The target is a SiaC family regulatory phosphoprotein domain-containing protein from Lishizhenia sp.

Target sequence: MEPISIEGSPKTPTVKFDASEGIIEIKGRSIPENSIEFYKPLVDWLDEYQKDPLPLTKVNIQLEYFNTLLIKSVVILPL

Starting nanobody (VHH), numbered sequentially along the chain: QVQLQESGGGLVQPGGSLRLSCAASGRISSNNAMSWFRQAPGKEREFVAVAFLGSGATFYADSVQGRFTVSRDDAKNTVYLQMNSLKPEDTAVYYCAIGRGLGGLFLPDYWGQGTQVTVSS

Predicted structure:
Amino acid sequence: MEPISIEGSPKTPTVKFDASEGIIEIKGRSIPENSIEFYKPLVDWLDEYQKDPLPLTKVNIQLEYFNTLLIKSVVILPL
Amino acid sequence: QVQLQESGGGLVQPGGSLRLSCAASGRISSNNAMSWFRQAPGKEREFVAVAFLGSGATFYADSVQGRFTVSRDDAKNTVYLQMNSLKPEDTAVYYCAIGRGLGGLFLPDYWGQGTQVTVSS
Repeated sequence: MEPISIEGSPKTPTVKFDASEGIIEIKGRSIPENSIEFYKPLVDWLDEYQKDPLPLTKVNIQLEYFNTLLIKSVVILPL
Repeated sequence: QVQLQESGGGLVQPGGSLRLSCAASGRISSNNAMSWFRQAPGKEREFVAVAFLGSGATFYADSVQGRFTVSRDDAKNTVYLQMNSLKPEDTAVYYCAIGRGLGGLFLPDYWGQGTQVTVSS
């Protein structure tokens, strides 16, 4: 699978998805103008990865929405 | 093709407890995640909790960690949200949602209609 690397902006998070390392990382503010446009490629990547994941996957989600902190943790999952 | 029905909301005093249910009809699988979100008046929807149906893993927003617990009854296709030590700031409409795996946290496929929780003295 091709990795995803997106540089964050004031309205969109930094993203690092790497299947060979078993890394799923998304950090920063998430107030994109079009949520579907931003997230659909990421969701599609995740769907494909989960068909044959590594035994353990490091998931790091640290997202801030406007005025609200949603998830702040590092998690290692057997998928 | 999945319908979600929340129940169990109501009025409760601070410090009280409620248990919400989210019953799913239709096909769900171990590739799904069932989530709870909430939206207070005039505020944006926020994540509360998730249960991954395959691994059994659960995760919580910092604001509810230690007070809320997700559980499930696979035979009934139902996920529960046990809410303890309720605070006025927990007042919101609570929605359940279902999506595919990790991606379902960001773009859930289906949403319930919501159930009102009001924490007031």

All structures and binding changes described here are computed predictions, not measurements.

Step 1 makes G103M+L107T in the binder's CDR3. G103 only grazes target V43 and L46, while L107 rests against target Y39 and V43, all helix residues. The predicted effect of the pair on binding is strongly negative. The variant has no reliable placement on the target, so its contacts are unknown. Methionine may crowd the helix, or threonine may cover it too poorly. The starting design remains the current lead.

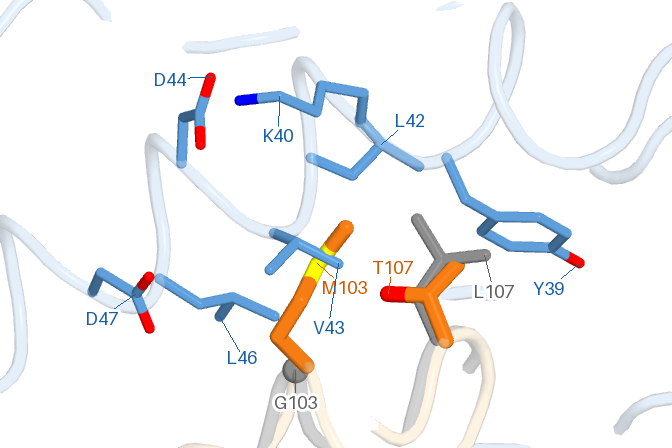
G103M+L107T laid onto the earlier pose near target Y39, V43 and L46, with old side chains gray, new ones orange and target residues blue. Throughout, dashed lines are the polar contacts of just the one model drawn; the description keeps to bonds found in a majority of the models.

Step 2 tries F59L+G101E. Binder F59, in CDR2, lies against target V75, and G101, in CDR3, brushes target Q50. The predicted binding outcome, compared with the current lead, is a large loss. No dependable complex emerges. A smaller side chain at 59 could be responsible, as could a new negative charge near target D47.

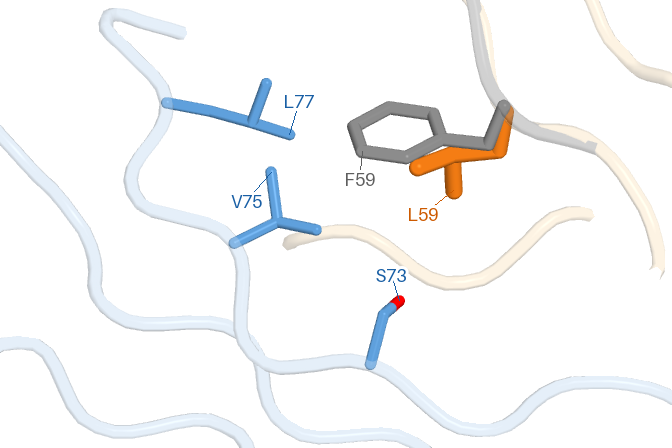
F59L laid onto the earlier pose, with target S73, V75 and L77.

Step 3 combines G101R+L107V, replacing the glycine beside target Q50 and the leucine on target Y39 and V43. When it comes to this pair, modelled binding gets much worse, and the binder's position is uncertain. The loop may need glycine's flexibility, and valine may be too short to cover the helix.

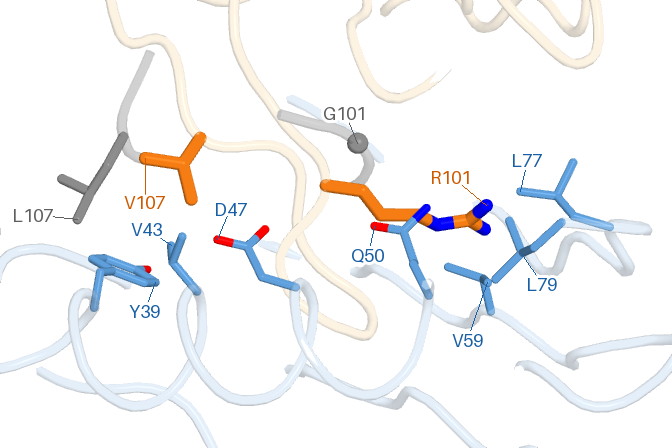
G101R+L107V laid onto the earlier pose, with target Y39, V43, D47 and Q50.

Step 4 is F59W+L102F. F59 contacts target V75. L102, in CDR3, sits among target I24, L46 and V59 and makes a backbone hydrogen bond to target Q50. The computed effect on binding is strongly negative, with no trustworthy pose. Both replacements are hydrophobic but larger, so crowding is a plausible cause.

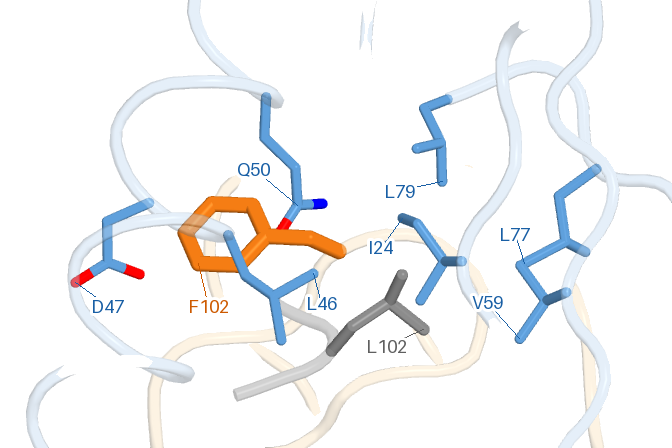
L102F laid onto the earlier pose, with target I24, L46, Q50 and V59.

Step 5 makes F59G+L107V, changing the ring on target V75 and the leucine on target Y39 and V43. Against the current lead, the predicted outcome is a heavy loss. The binder cannot be placed with confidence. Both mutations remove nonpolar surface, which probably leaves less to bury against the target.

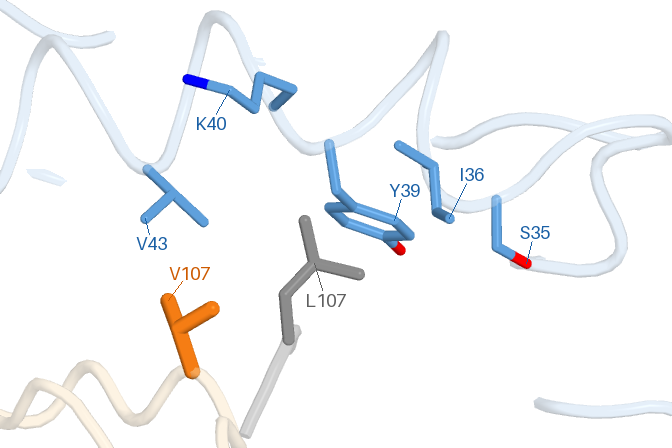
L107V laid onto the earlier pose, with target I36, Y39 and V43.

Step 6 tries G103A+L107Y. G103 has only marginal contact with target V43 and L46, and L107 leans on target Y39 and V43. With this pair, predicted binding gets better, and the variant becomes the current lead.

A103 now packs against target V43, and Y107 against target Y39. The binder also shifts: framework E44 meets target L70, and R45 contacts target L69 and forms a backbone-to-backbone hydrogen bond with target L70, while binder F47 leaves target I71. A methyl group may fill a gap too small for methionine, and tyrosine may suit its aromatic neighbour. Neither mutation is tested alone, so the gain belongs to the pair.

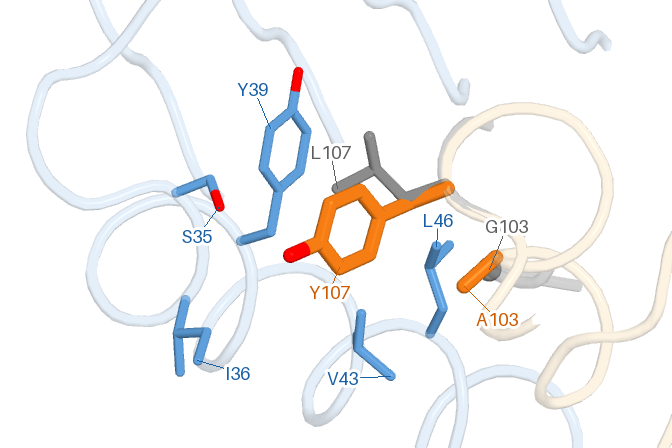
G103A+L107Y with the old binder laid onto the new pose, near target Y39, V43 and L46.

Step 7 adds F52I+L105Q to this new lead. F52, in CDR2, touches target L77, while L105, in CDR3, skims target V59, I61, I71 and S73. The expected effect on binding is strongly negative, and no clear pose results. Glutamine may be too polar for these mostly hydrophobic strand residues, though losing the ring at 52 could also matter.

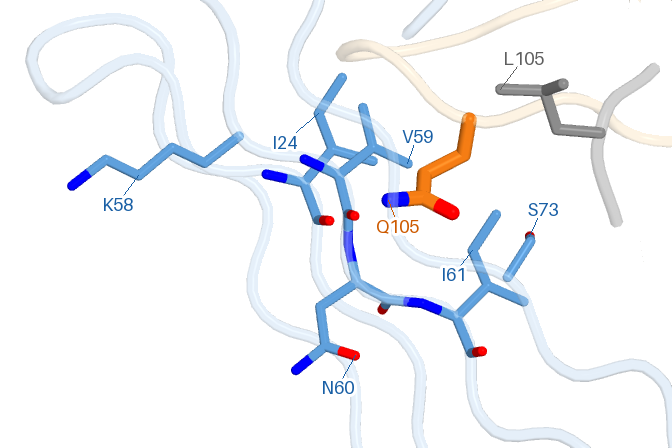
L105Q laid onto the earlier pose, with target V59, I61 and S73.

Step 8 is L102W+L105P. In the current lead, L102 contacts target L46, Y49, Q50, L77 and L79 and keeps its backbone bond to Q50. L105 lies loosely along the target's strands. The modelled binding outcome is a large loss, without a credible complex. Tryptophan may overfill the leucine's site, and proline restricts the loop and removes a backbone hydrogen-bond donor.

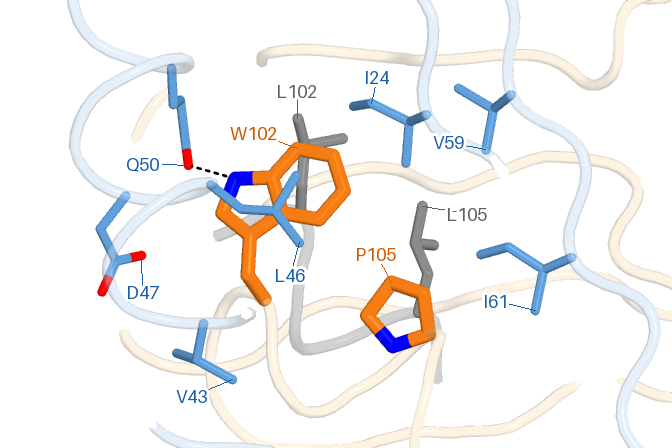
L102W+L105P, with target L46, Q50, V59 and I61.

Step 9 makes G101M+F106L. G101 just reaches target Q50. F106, in CDR3, nestles among target I26, Y39, L46, I61 and L63, with a backbone hydrogen bond to target Y65. Here predicted binding gets much worse, and the arrangement of the chains is unresolved. Leucine probably fills this pocket between helix and strands less well than a ring, though the lost glycine may contribute.

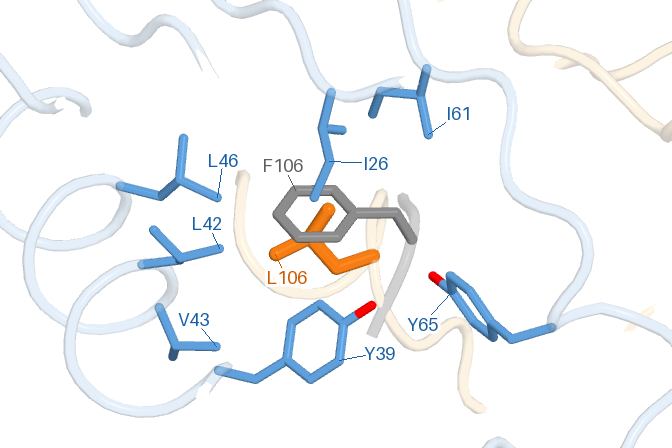
F106L, with target I26, Y39, L46, I61 and Y65.

Step 10 tries R100K+L105V. R100, in CDR3, forms salt bridges with target D44 and D47, and L105 lightly touches the strands around target V59 and I61. The computed effect on binding is strongly negative. There is no reliable pose to explain why such conservative changes cost so much. Charge and hydrophobicity are retained, which suggests that shape matters at one or both positions.

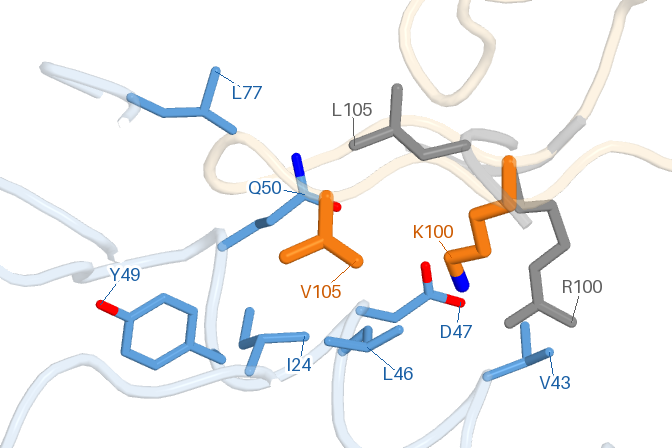
R100K+L105V laid onto the earlier pose, with target I24, V43, L46 and D47.

Step 11 combines R100L+Y107I, replacing the arginine paired with target D44 and D47 and the tyrosine on target Y39. Relative to the current lead, the predicted outcome is a severe loss, and the new contacts cannot be established. Leucine's side chain cannot hydrogen bond to an aspartate, and isoleucine lacks a flat ring. Either could account for the result.

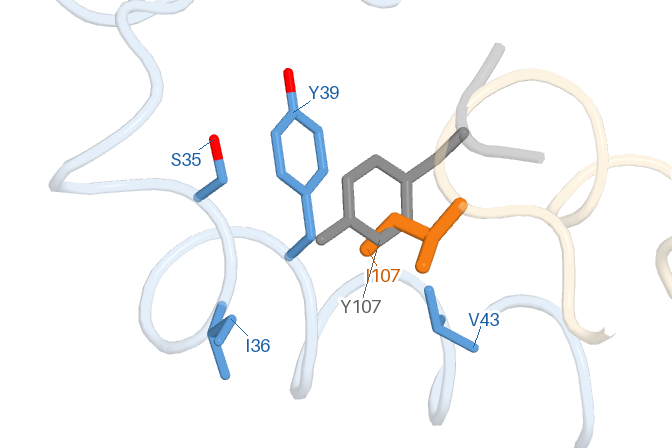
Y107I, with target S35, I36, Y39 and V43.

Step 12 is F59Y+L105Q. F59 now spans target V75, L77, P78 and L79, while L105 grazes target V59, I61, I71 and S73. For this pair, modelled binding gets far worse, with no convincing placement. L105Q is shared with step 7, which casts suspicion on a polar side chain there without isolating it.

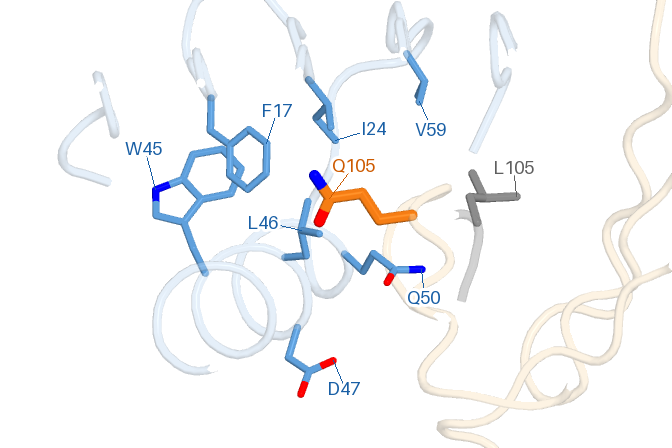
L105Q laid onto the earlier pose, with target F17, I24, L46 and V59.

Step 13 makes L102P+Y107V. L102 lies between the target helix around L46 and Q50 and target L77 and L79, and Y107 rests on target Y39. The predicted effect on binding is strongly negative. The pose is uncertain, but proline may distort the backbone that bonds to target Q50, and valine offers less packing surface than tyrosine.

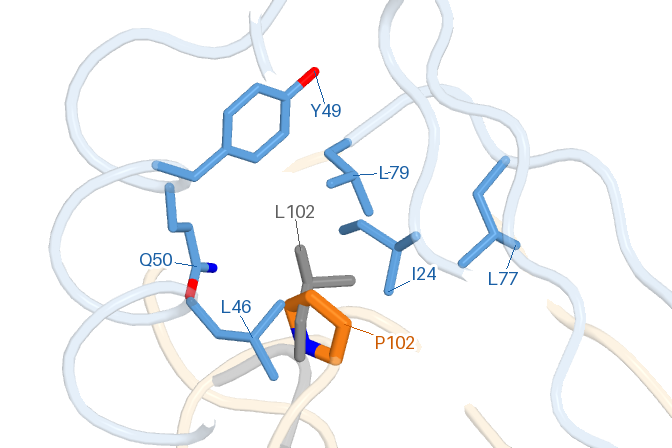
L102P, with target L46, Y49, Q50, L77 and L79.

Step 14 tries F52K+Y107S, replacing the rings that touch target L77 and Y39, respectively. The computed binding outcome, set against the current lead, is a large loss.

The binder adopts a shifted pose in which K52 only brushes target Q50 and S107 makes no consistent contact. Other interactions go too: binder F59 leaves target P78, L102 leaves target Y49, and R100 loses its salt bridge to target D47. Swapping these rings for polar side chains seems to disturb the interface well beyond the mutated sites.

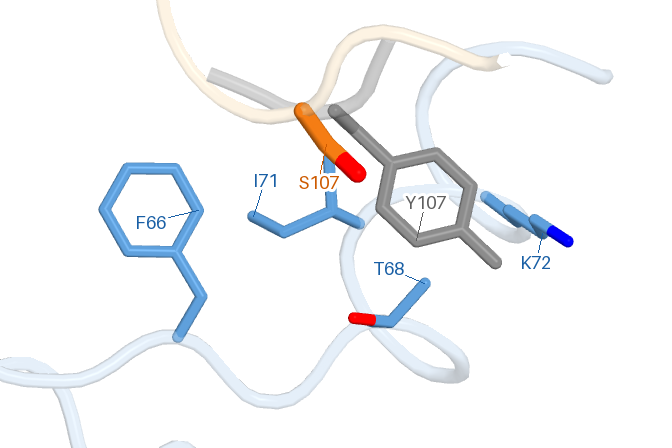
Y107S with the old binder laid onto the new pose, near target F66, T68, I71 and K72.

Step 15 is L102I+Y107V. L102 touches target L46, Y49, Q50, L77 and L79, and Y107 touches target Y39. With these mutations, binding is expected to get much worse, and no dependable structure results. Both new residues branch close to the backbone, which may fit the loop poorly. Valine at 107 also appears in earlier losses, so isoleucine's share is unclear.

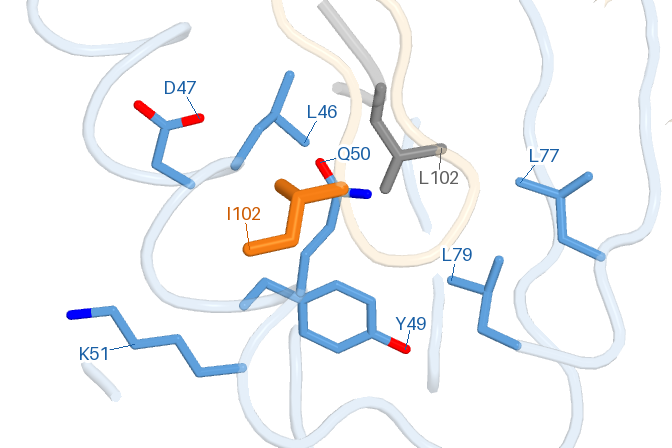
L102I laid onto the earlier pose, with target L46, Y49, Q50 and L79.

Step 16 combines F59Y+R100H. F59 lies across target V75, L77, P78 and L79, and R100 pairs with target D44 and D47. The predicted effect on binding is positive, and this variant, still carrying G103A+L107Y, becomes the current lead.

Y59 keeps contact with target L77, P78 and L79 but not V75. H100 trades the salt bridges for packing against target V43 and D47 and a hydrogen bond to D47. Elsewhere, binder R45 gains contact with target I71, and F106 with target F17. Histidine may suit the helix by combining a compact ring with hydrogen bonding, as neither lysine nor leucine does, but its contribution cannot be separated from tyrosine's. F59Y is tolerated here, which points further toward L105Q as the problem in step 12.

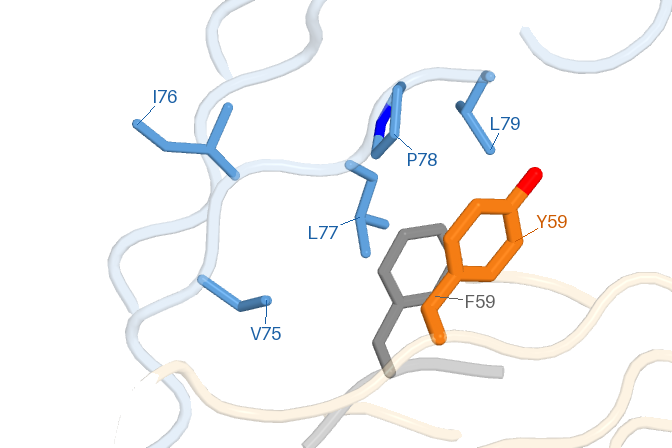
F59Y, with target V75, L77, P78 and L79.

Step 17 adds L105Q+F106N. In the new lead, L105 packs against target V59 and has a backbone hydrogen bond to target S73. F106 is surrounded by target F17, I26, Y39, L46, I61 and L63, with its backbone bonded to target Y65. The modelled outcome is a large loss of binding, with no reliable pose. Burying polar amides against such a nonpolar surface is probably costly.

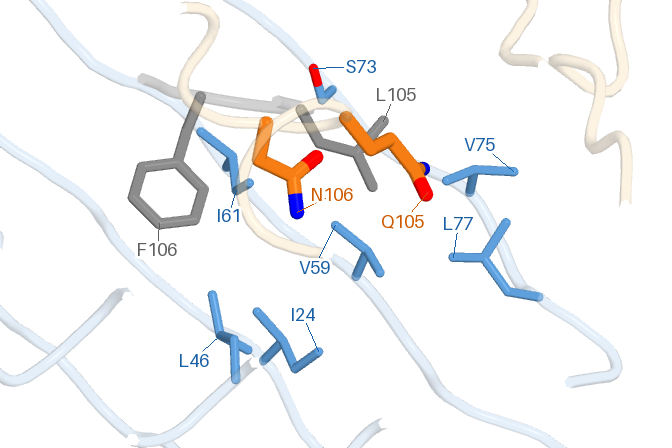
L105Q+F106N laid onto the earlier pose, with target L46, V59, I61 and S73.

Step 18 makes F106Y+Y107I, changing the phenylalanine in that hydrophobic pocket and the tyrosine on target Y39. When it comes to this pair, predicted binding gets much worse, and the binder has no well-defined position. The pocket may not accommodate an added hydroxyl, although Y107I, also present in step 11, could be enough to explain the loss.

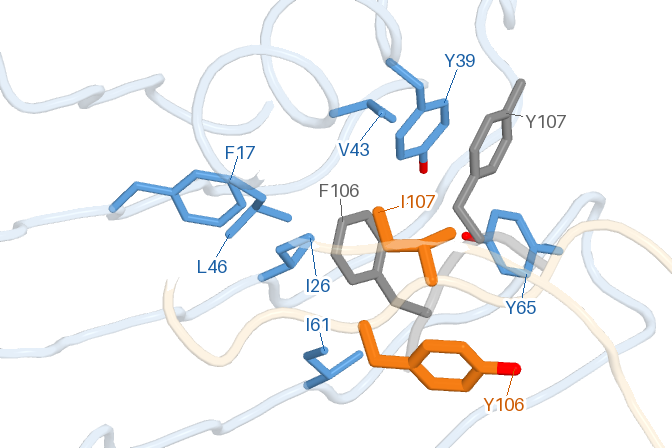
F106Y+Y107I laid onto the earlier pose, with target F17, I26, Y39 and I61.

Step 19 applies L102P+Y107V, the pair from step 13, to the current lead. L102 now contacts target L46, Q50 and L79 and retains its backbone bond to Q50, while Y107 remains on target Y39. The computed effect on binding is again strongly negative, with no trustworthy complex. Y59 and H100 apparently cannot offset a constrained loop or reduced packing.

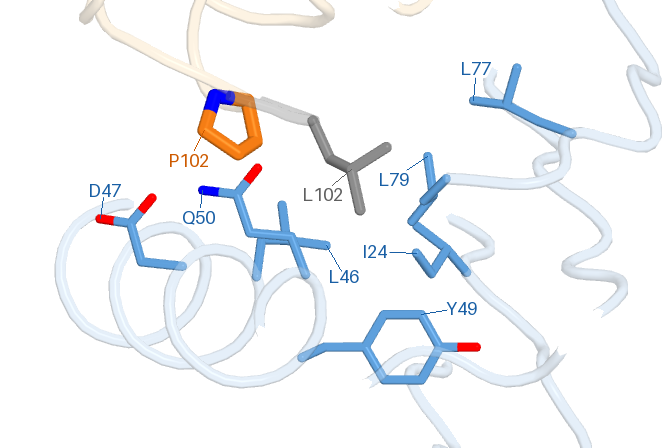
L102P, with target L46, Q50, L77 and L79.

The best design overall is the one from step 16, carrying F59Y+R100H+G103A+L107Y. It is predicted to bind far better than the starting nanobody, with moderate confidence in the modelled interface.

Final sequence: QVQLQESGGGLVQPGGSLRLSCAASGRISSNNAMSWFRQAPGKEREFVAVAFLGSGATYYADSVQGRFTVSRDDAKNTVYLQMNSLKPEDTAVYYCAIGHGLAGLFYPDYWGQGTQVTVSS

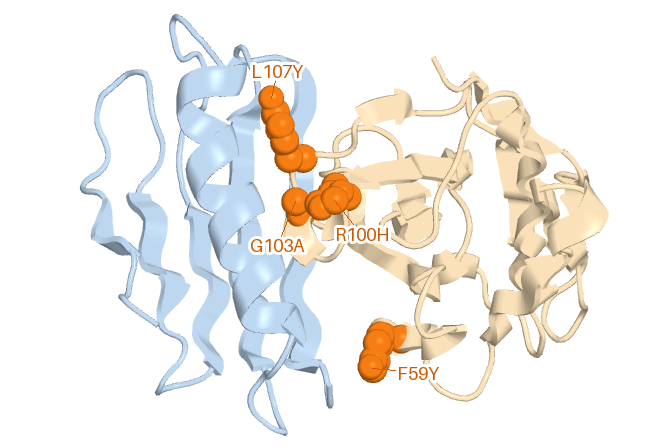
The whole final complex, with the target pale blue, the binder pale orange and the side chains that differ from the start as orange spheres.

The predictions favor a binder whose CDR3 covers the hydrophobic surface between the target's helix and strands with closely fitted side chains. Because every step changes two residues, the preferences at single positions are inferences. At the centre, binder position 106 favors phenylalanine in the pocket lined by target F17, I26, Y39, L46, I61 and L63. Leucine is favored at 102, against target L46 and L79, and at 105, against target V59. Backbone hydrogen bonds to target Q50, S73 and Y65 accompany this packing.

Along the helix, the favored combination is histidine at 100 to pack and hydrogen bond with target D47, glycine at 101, a small alanine at 103 against target V43, and tyrosine at 107 against target Y39. In CDR2, the predictions favor keeping phenylalanine at 52 and having tyrosine or phenylalanine at 59, beside target L77 to L79. Framework E44, R45, F47 and W111 complete the interface along the target strand from L69 to V75, partly through backbone pairing, though no step tests them.

The changes to avoid are those that accompany large predicted losses: polar side chains at 52, 105 or 106, leucine or tyrosine at 106, proline or beta-branched residues at 102 or 105, and bulkier residues at 101 to 103. The same goes for lysine or leucine at 100, glycine, leucine or tryptophan at 59, and small or beta-branched residues at 107. Matching charge or hydrophobicity alone does not appear to be enough for this target, and the predictions favor the right size and shape as well.